The target is a DUF4426 domain-containing protein from the Telluria group.

Target sequence: MKALFLSLLLAGCATQAPVQKDALSPQQAIMMAADVAPQPVYITLDLQVRGIGAQNGFTYLNSEKDYRDQRNVSLEITPEALARVEAKFGGQLAAYARGKHILVKGPVRRVTIWFFDDAGRRSDKFYYQTHLRVSDPAQIQLL

Starting binder sequence: MKEEEDDYMVALSQLDAEKLYRLVSELLDKDIEFAFWQGENGKAYIEIYTTEKELEKLLKKVFNR

The two are predicted to dock like this:
């Protein structure tokens, strides 16, 4: 009489201990910024550049073609950082950034955008934008 | 020139236990004001009162080893 026992080693999927998420999507960044608004939250953002703009000396890389889209996150590049950021992309952002996939670390915040009347007074009409400030090219990693 | 201080949030969901320990240790060591905070949706954050440049130094030290 032979007693045979078979030990099956389960090749289980390795359950990883909870790890810090390294990158947020634009949608996740918007939700997190709203959760703590008006305070900034420091994140890592995974972004594909679909739009590029400039206003008041700042340059914007947008996750949506229309920067007013509620799903948009804008990288707000300071005038002081612009030349060094352009060097990282290989040239002027208008020519070299569109379609690029990047990781960017920085403070993201929900910004209230007010409308003004013809006399220059702030109206009671507004909408939200979500901005991540870029003041240093080291914040950006091209993928 | 002195940067403006602000209340920067770091989500606890973005930290493992080792990074959280390192971050809190650095904040205590440098006497930087911080608190644990809960967002509108019940998620947990560490609120750090400092400049953006000091925060970047702290996070580089903590997150990159």
């Amino acid at each position: 009489m032979k007693a045979l026992f078979l030990s099956l080693l389960l090749a289980g999927c390795a359950t990883q201990a909870p790890v810090q998420k390294d990158a947020l999507s634009p949608q996740q960044a918007i939700m997190m910024a709203a959760d703590v608004a008006p305070q900034p939250v420091y994140i890592t953002l995974d972004l594909q550049v679909r739009g590029i703009g400039a206003q008041n000396g700042f340059t914007y890389l947008n996750s949506e073609k229309d920067y007013r889209d509620q799903r948009n996150v804008s990288l707000e590049i300071t005038p002081e950082a612009l030349a060094r950021v352009e060097a990282k992309f290989g040239g002027q952002l208008a020519a070299y950034a569109r379609g690029k996939h990047i990781l960017v670390k920085g403070p993201v915040r929900r910004v209230t955008i007010w409308f003004f009347d013809d006399a220059g007074r702030r109206s009671d009409k507004f909408y939200y934008q979500t901005h991540l400030r870029v003041s240093d090219p080291a914040q950006i990693q091209l993928l | 020139m002195k940067e403006e201080e602000d209340d920067y949030m770091v989500a606890l969901s973005q930290l493992d236990a080792e990074k959280l320990y390192r971050l809190v240790s650095e904040l205590l060591d440098k006497d930087i004001e911080f608190a644990f905070w809960q967002g509108e949706n019940g998620k947990a954050y560490i609120e750090i009162y400092t400049t953006e440049k000091e925060l970047e130094k702290l996070l580089k030290k903590v997150f990159n080893r």

All structures and binding effects described here are computed predictions, not measurements.

Trial 1 makes the binder replacement Leu59Met, and the modelled interface deteriorates. Methionine still lies against target Tyr42, but the pose shifts. Binder Glu40 and Asn41 lose their hydrogen bonds to target Asp35, and new contacts, including a salt bridge from binder Lys43 to that aspartate, apparently do not compensate.

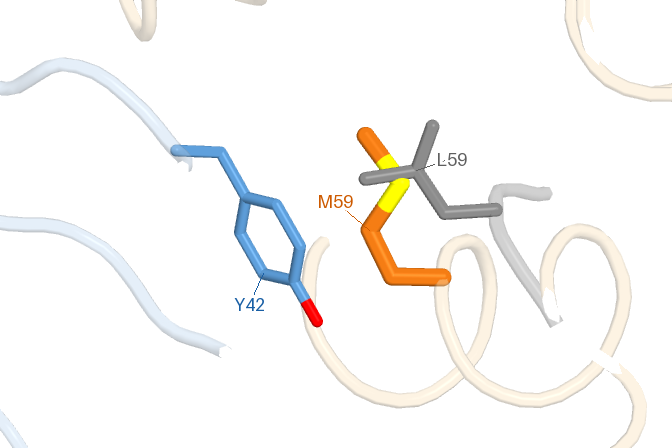
Leu59Met beside target Tyr42, with the old side chain gray, the new one orange and target residues blue. Here and below, any dashes link polar atoms that lie close in one sampled model; the text follows the consensus of the predictions, so the two can differ.

Trial 2 combines Asp7Gln and Gly39Arg, which come out far behind in the prediction. In the running best, Asp7 rests against target Gln39 and Gly39 grazes target Asp35. The variant has no reliable pose. Arginine may crowd the space beside Asp35, but either replacement could be responsible.

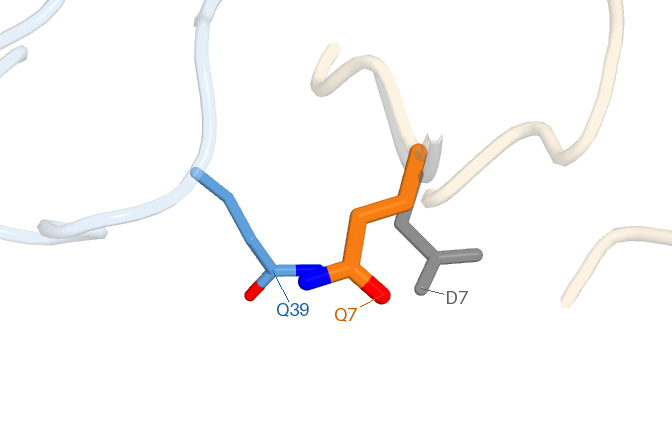
Asp7Gln near target Gln39, with the variant laid onto the earlier pose.

Leu55Arg, in trial 3, is computed to be strongly unfavorable. This leucine in the binder's second helix sits against target Tyr42, and with arginine the binder cannot be placed with confidence. The aromatic ring probably suits a compact hydrophobic partner better than a long, charged one.

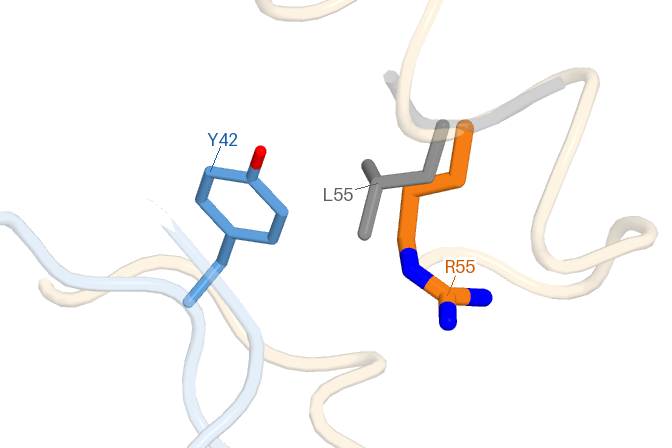
Leu55Arg near target Tyr42, with the variant laid onto the earlier pose.

With Asp16Thr and Asn41Ser in trial 4, the modelled interface improves, and both enter the running best. Serine keeps the backbone hydrogen bond to target Asp35 and adds another, as suits a small hydroxyl beside a carboxylate. Thr16 gives up a marginal contact with target Gln20, and binder Trp37 leaves target Val36 as the pose shifts. The extra bond is a plausible cause, though it is not isolated.

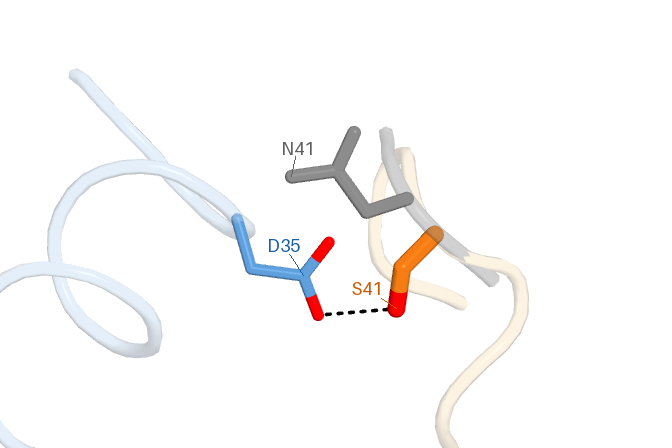
Asn41Ser beside target Asp35.

Trial 5 introduces Lys43Pro and comes out behind in the prediction. Lysine only brushes target Asp35, and proline brushes both Asp35 and Met32. In the shifted pose, binder Gly42 gains a hydrogen bond to Asp35 while Glu40 loses its backbone-to-backbone bond there. Proline's rigidity may disturb the preceding loop.

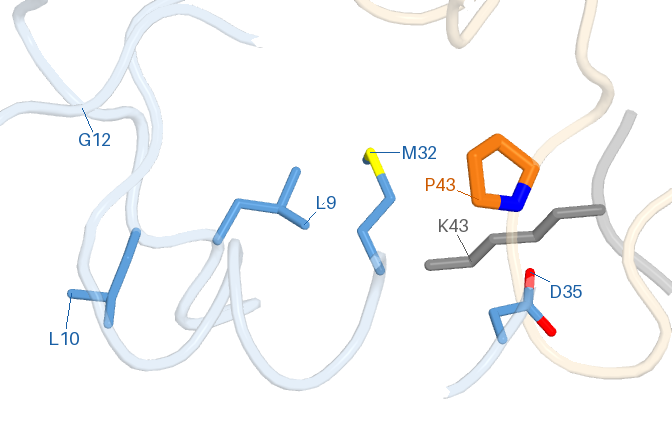
Lys43Pro with target residues including Met32 and Asp35.

In trial 6, Ser13Leu and Glu56Val make the modelled interface deteriorate sharply. Ser13 lies at the edge of target Met32 and Glu56 against target Tyr42, but the variant finds no dependable pose. Valine is a poor helix former and leucine needs more room than serine, so either could contribute.

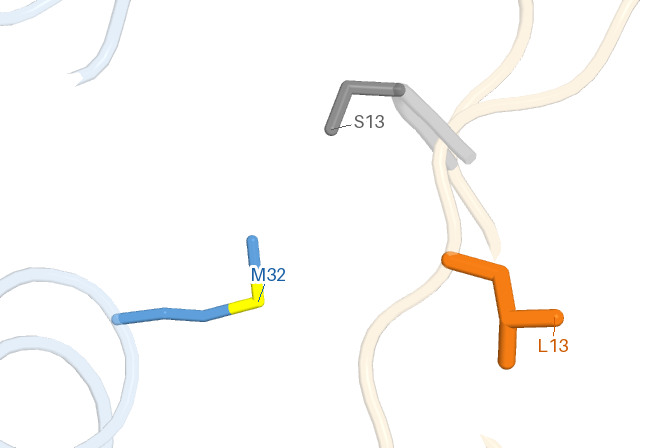
Ser13Leu near target Met32, with the variant laid onto the earlier pose.

Trial 7 pairs Tyr8Phe with Lys53Leu, and the prediction is about level with the running best, which stands. The binder adopts a different pose, in which Phe8 lacks the tyrosine's contacts with target Pro40 and Pro107. Position 53 has no lasting contact in either design. The change of pose leaves little to infer about the ring itself.

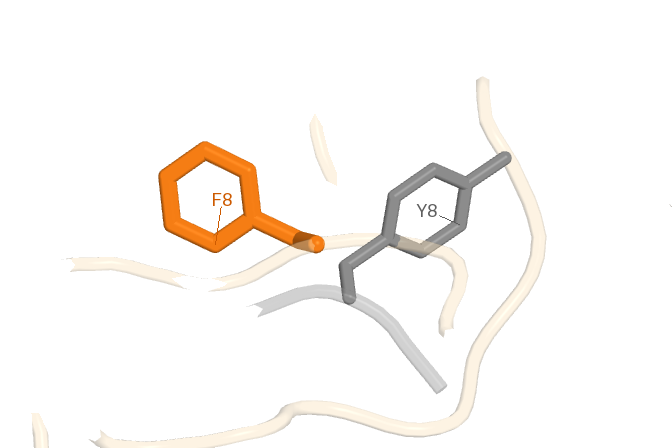
Tyr8Phe, with the old binder laid onto the new pose and no target residue close enough to draw.

Asp6Phe and Glu52Asp, together in trial 8, are computed to be highly unfavorable. Asp6 lies against target Pro40 and forms a salt bridge with target Arg109, while Glu52 reaches target Pro107. No trustworthy pose remains. Phenylalanine cannot supply the charge and aspartate shortens the reach, but their effects cannot be separated.

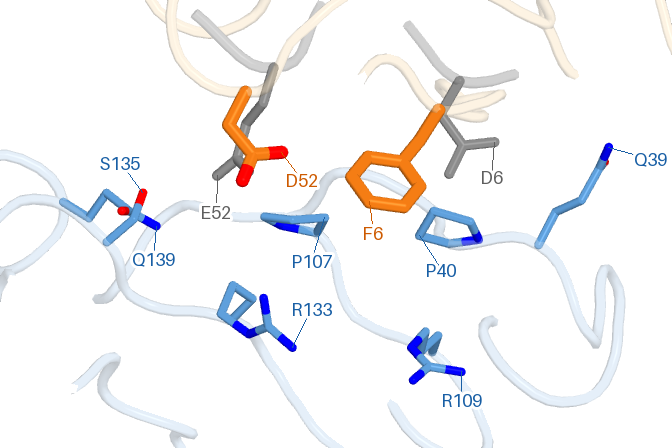
Glu52Asp and Asp6Phe with target residues including Pro40, Pro107 and Arg109.

Trial 9, with Asp6Asn and Leu55Phe, falls far behind in the prediction, and its pose is uncertain. Asparagine keeps the aspartate's shape without the charge that pairs with target Arg109, while phenylalanine brings more bulk to the site beside target Tyr42. Either could account for the loss.

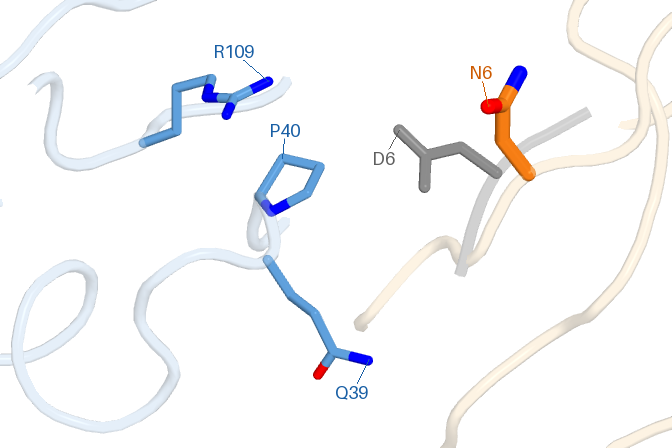
Asp6Asn near target Gln39, Pro40 and Arg109.

Glu40Lys and Phe63Gln come out ahead in the prediction in trial 10 and are carried forward. Lys40 keeps both backbone-mediated bonds to target Asp35 and adds a hydrogen bond to the backbone of target Ala37. Removing a negative charge beside Asp35 may also help. Position 63 has no stable contact before or after, yet its contribution cannot be excluded. The pose shifts, returning binder Trp37 to target Val36 and parting binder Glu56 from target Tyr42.

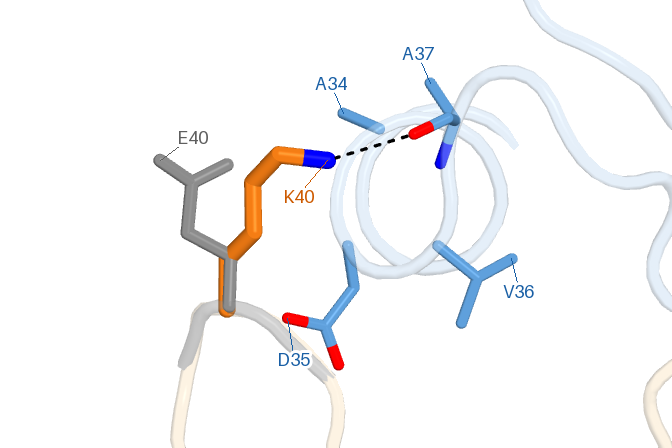
Glu40Lys beside target Ala34, Asp35, Val36 and Ala37.

Trial 11 makes Trp37Lys, which is computed to be favorable and joins the running best. The tryptophan's contact with target Val36 disappears, and lysine makes no lasting contact of its own. However, binder Asp7 gains a backbone hydrogen bond to target Gln39, and Lys40 settles against target Asp35. Removing the large ring may let these neighbors seat better.

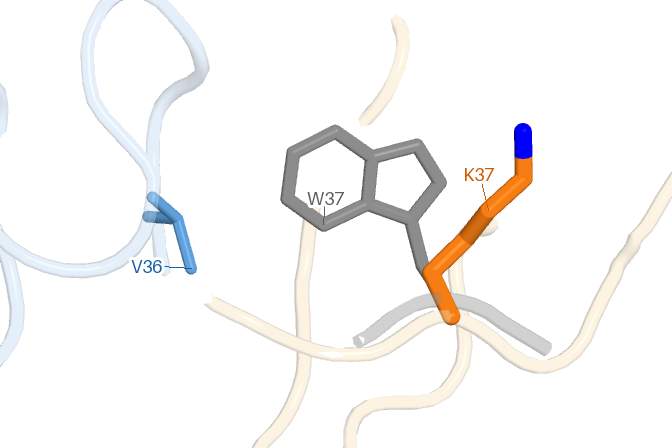
Trp37Lys near target Val36.

Asp7Ser and Met9Phe leave the modelled interface essentially unchanged in trial 12 and are not kept. Ser7 still hydrogen-bonds to target Gln39, although binder Glu47 no longer does. Phe9 retains the backbone pairing with target Pro40 and Tyr42 and the contacts with Val36, Gln39 and Val41, but no longer nestles against Pro40. Binder Glu5 takes over from Asp6 at target Pro40 and Arg109, suggesting that a neighboring acid can serve.

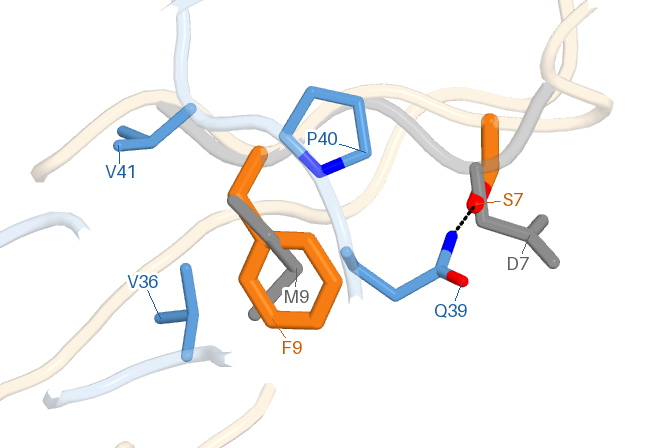
Met9Phe and Asp7Ser with target Val36, Gln39, Pro40 and Val41.

Trial 13 combines Met9Phe with Arg65Asn and is computed to be roughly neutral, so the running best stays. The pose is different, and Phe9 holds none of the methionine's contacts along target Val36 and Gln39 through Tyr42. Position 65 stays off the interface. The contacts do not explain the even result.

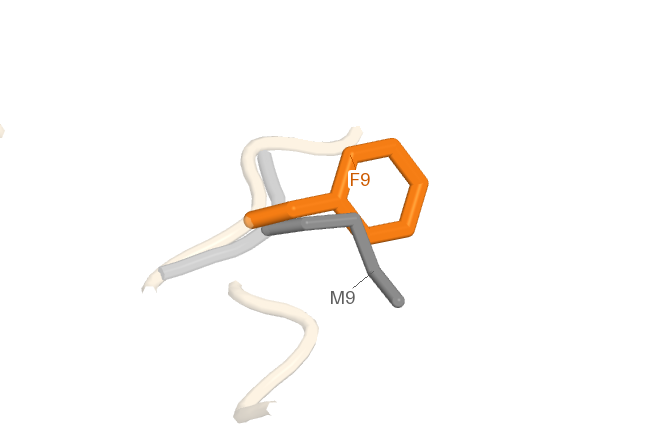
Met9Phe, with the old binder laid onto the new pose and no target residue close enough to draw.

In trial 14, Asp7Asn and Tyr8Phe come out about even in the prediction and are not adopted. Asn7 keeps the backbone hydrogen bond to target Gln39, and Phe8 keeps the contacts with target Pro40 and Pro107. Neither the charge at position 7 nor the hydroxyl at position 8 appears essential.

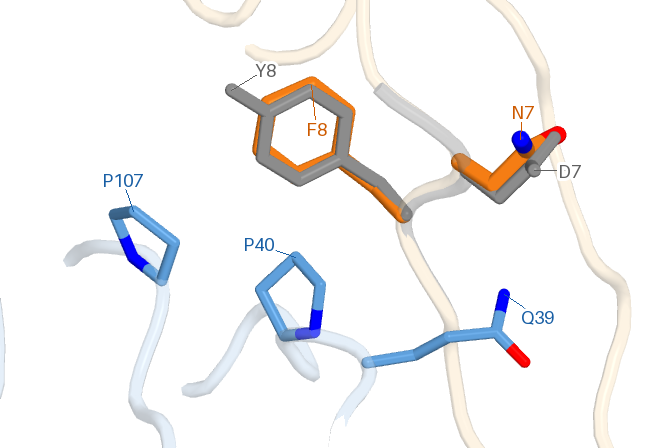
Tyr8Phe and Asp7Asn with target Gln39, Pro40 and Pro107.

Under Tyr8Lys and Leu55Phe in trial 15, the modelled interface deteriorates severely. Phe55 still meets target Tyr42, but Lys8 abandons both target prolines. As the pose shifts, binder Asp6 loses target Pro40 and Arg109, and Asp7 loses its bond to target Gln39. Removing the ring may loosen this end of the strand, though Phe55 could share responsibility.

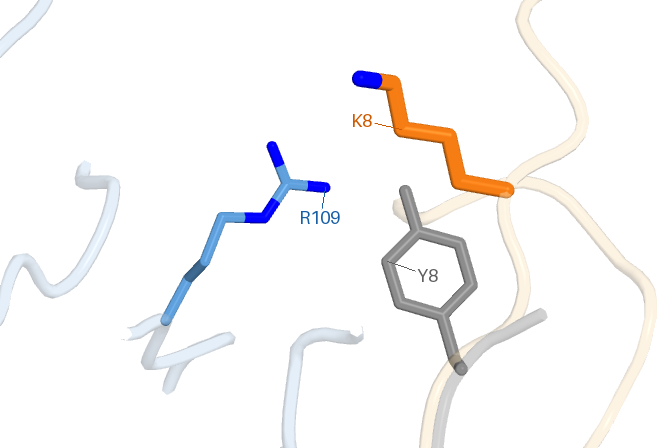
Tyr8Lys near target Arg109, with the old binder laid onto the new pose.

Trial 16 brings Gln14Glu and Leu55Lys, and the design comes out far behind in the prediction. In a different pose, position 14 loses its hydrogen bond to the backbone of target Asp22, and position 55 loses target Tyr42. Glutamate may be repelled by Asp22, and the lysine echoes the result with arginine, but neither is isolated.

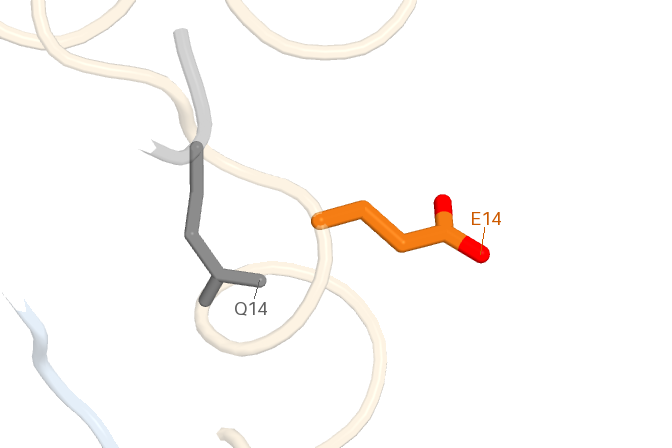
Gln14Glu, with the old binder laid onto the new pose and no target residue close enough to draw.

Val10Trp and Ala11Phe are computed to be very unfavorable in trial 17. Position 10 moves from the fringe of target Tyr42 onto Pro40, while position 11 leaves target Met32 and only skims Pro40, Val41 and Tyr42. Binder Glu56 regains Tyr42, but Asp6 and Asp7 lose their partners. The two large rings seem to push the strand out of alignment.

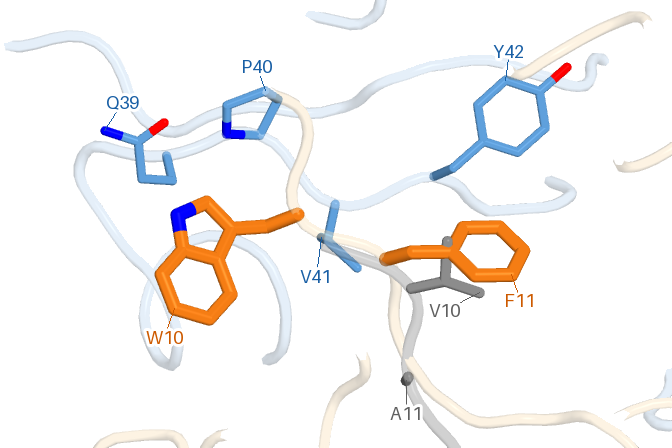
Ala11Phe and Val10Trp near target Gln39, Pro40, Val41 and Tyr42, with the old binder laid onto the new pose.

Lys60Arg, in trial 18, makes no appreciable difference to the prediction and is not retained. Neither side chain keeps a contact with the target, and the replacement preserves the helix's charge.

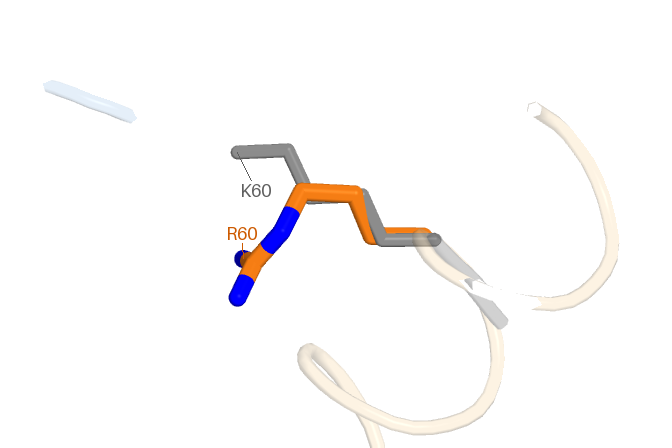
Lys60Arg, with no target residue close enough to draw.

With Tyr8Val and Lys40His in trial 19, the modelled interface deteriorates greatly. His40 preserves the lysine's contacts with target Asp35 and Ala37. Val8 trades target Pro40 and Pro107 for Tyr42, and binder Asp6 loses Pro40 and its salt bridge to target Arg109. This points toward the missing ring, without excluding an effect of histidine.

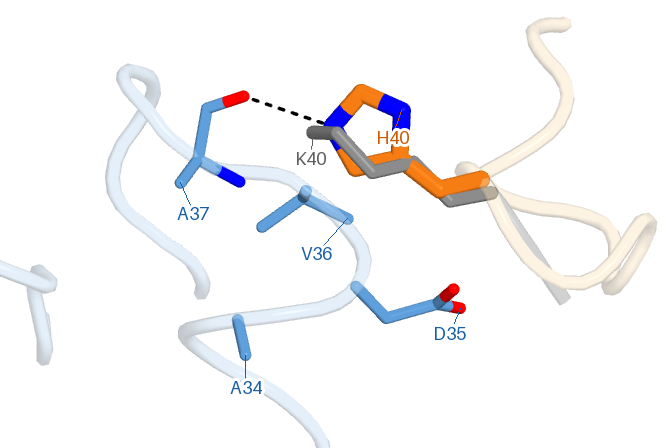
Lys40His beside target Ala34, Asp35, Val36 and Ala37.

The best design overall comes from trial 11 and carries Asp16Thr, Trp37Lys, Glu40Lys, Asn41Ser and Phe63Gln. It comes out far ahead of the start in the prediction, with a confidently modelled interface.

Final binder sequence: MKEEEDDYMVALSQLTAEKLYRLVSELLDKDIEFAFKQGKSGKAYIEIYTTEKELEKLLKKVQNR

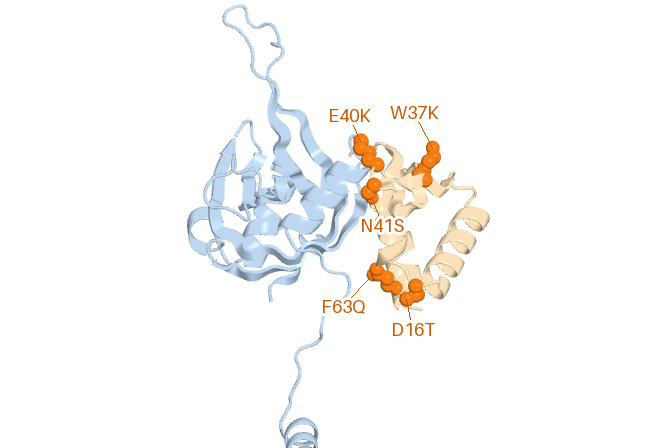
The final complex, with the target pale blue, the binder pale orange and side chains that differ from the start as orange spheres.

The predictions favor a binder whose first strand pairs with the backbone of target Pro40 and Tyr42. On that strand, they favor an acid near position 6 for target Arg109, an aromatic ring at 8 for Pro40 and Pro107, and a hydrophobic residue at 9 over Val36 and Val41. Position 7 accepts aspartate, asparagine or serine facing Gln39, and small residues at 10 and 11 appear safer than paired aromatics.

Around target Asp35, the favored designs offer hydrogen bonds from binder Lys40, Ser41 and Tyr45, the last also covering target Met32, Val36 and Val41. Lysine is preferred to tryptophan at binder position 37. Against target Tyr42, the predictions favor leucines at 55 and 59, and every variant that replaces either falls behind. They also argue against proline at 43 and, less directly because other replacements accompany them, against neutralizing Asp6 or removing the ring at position 8.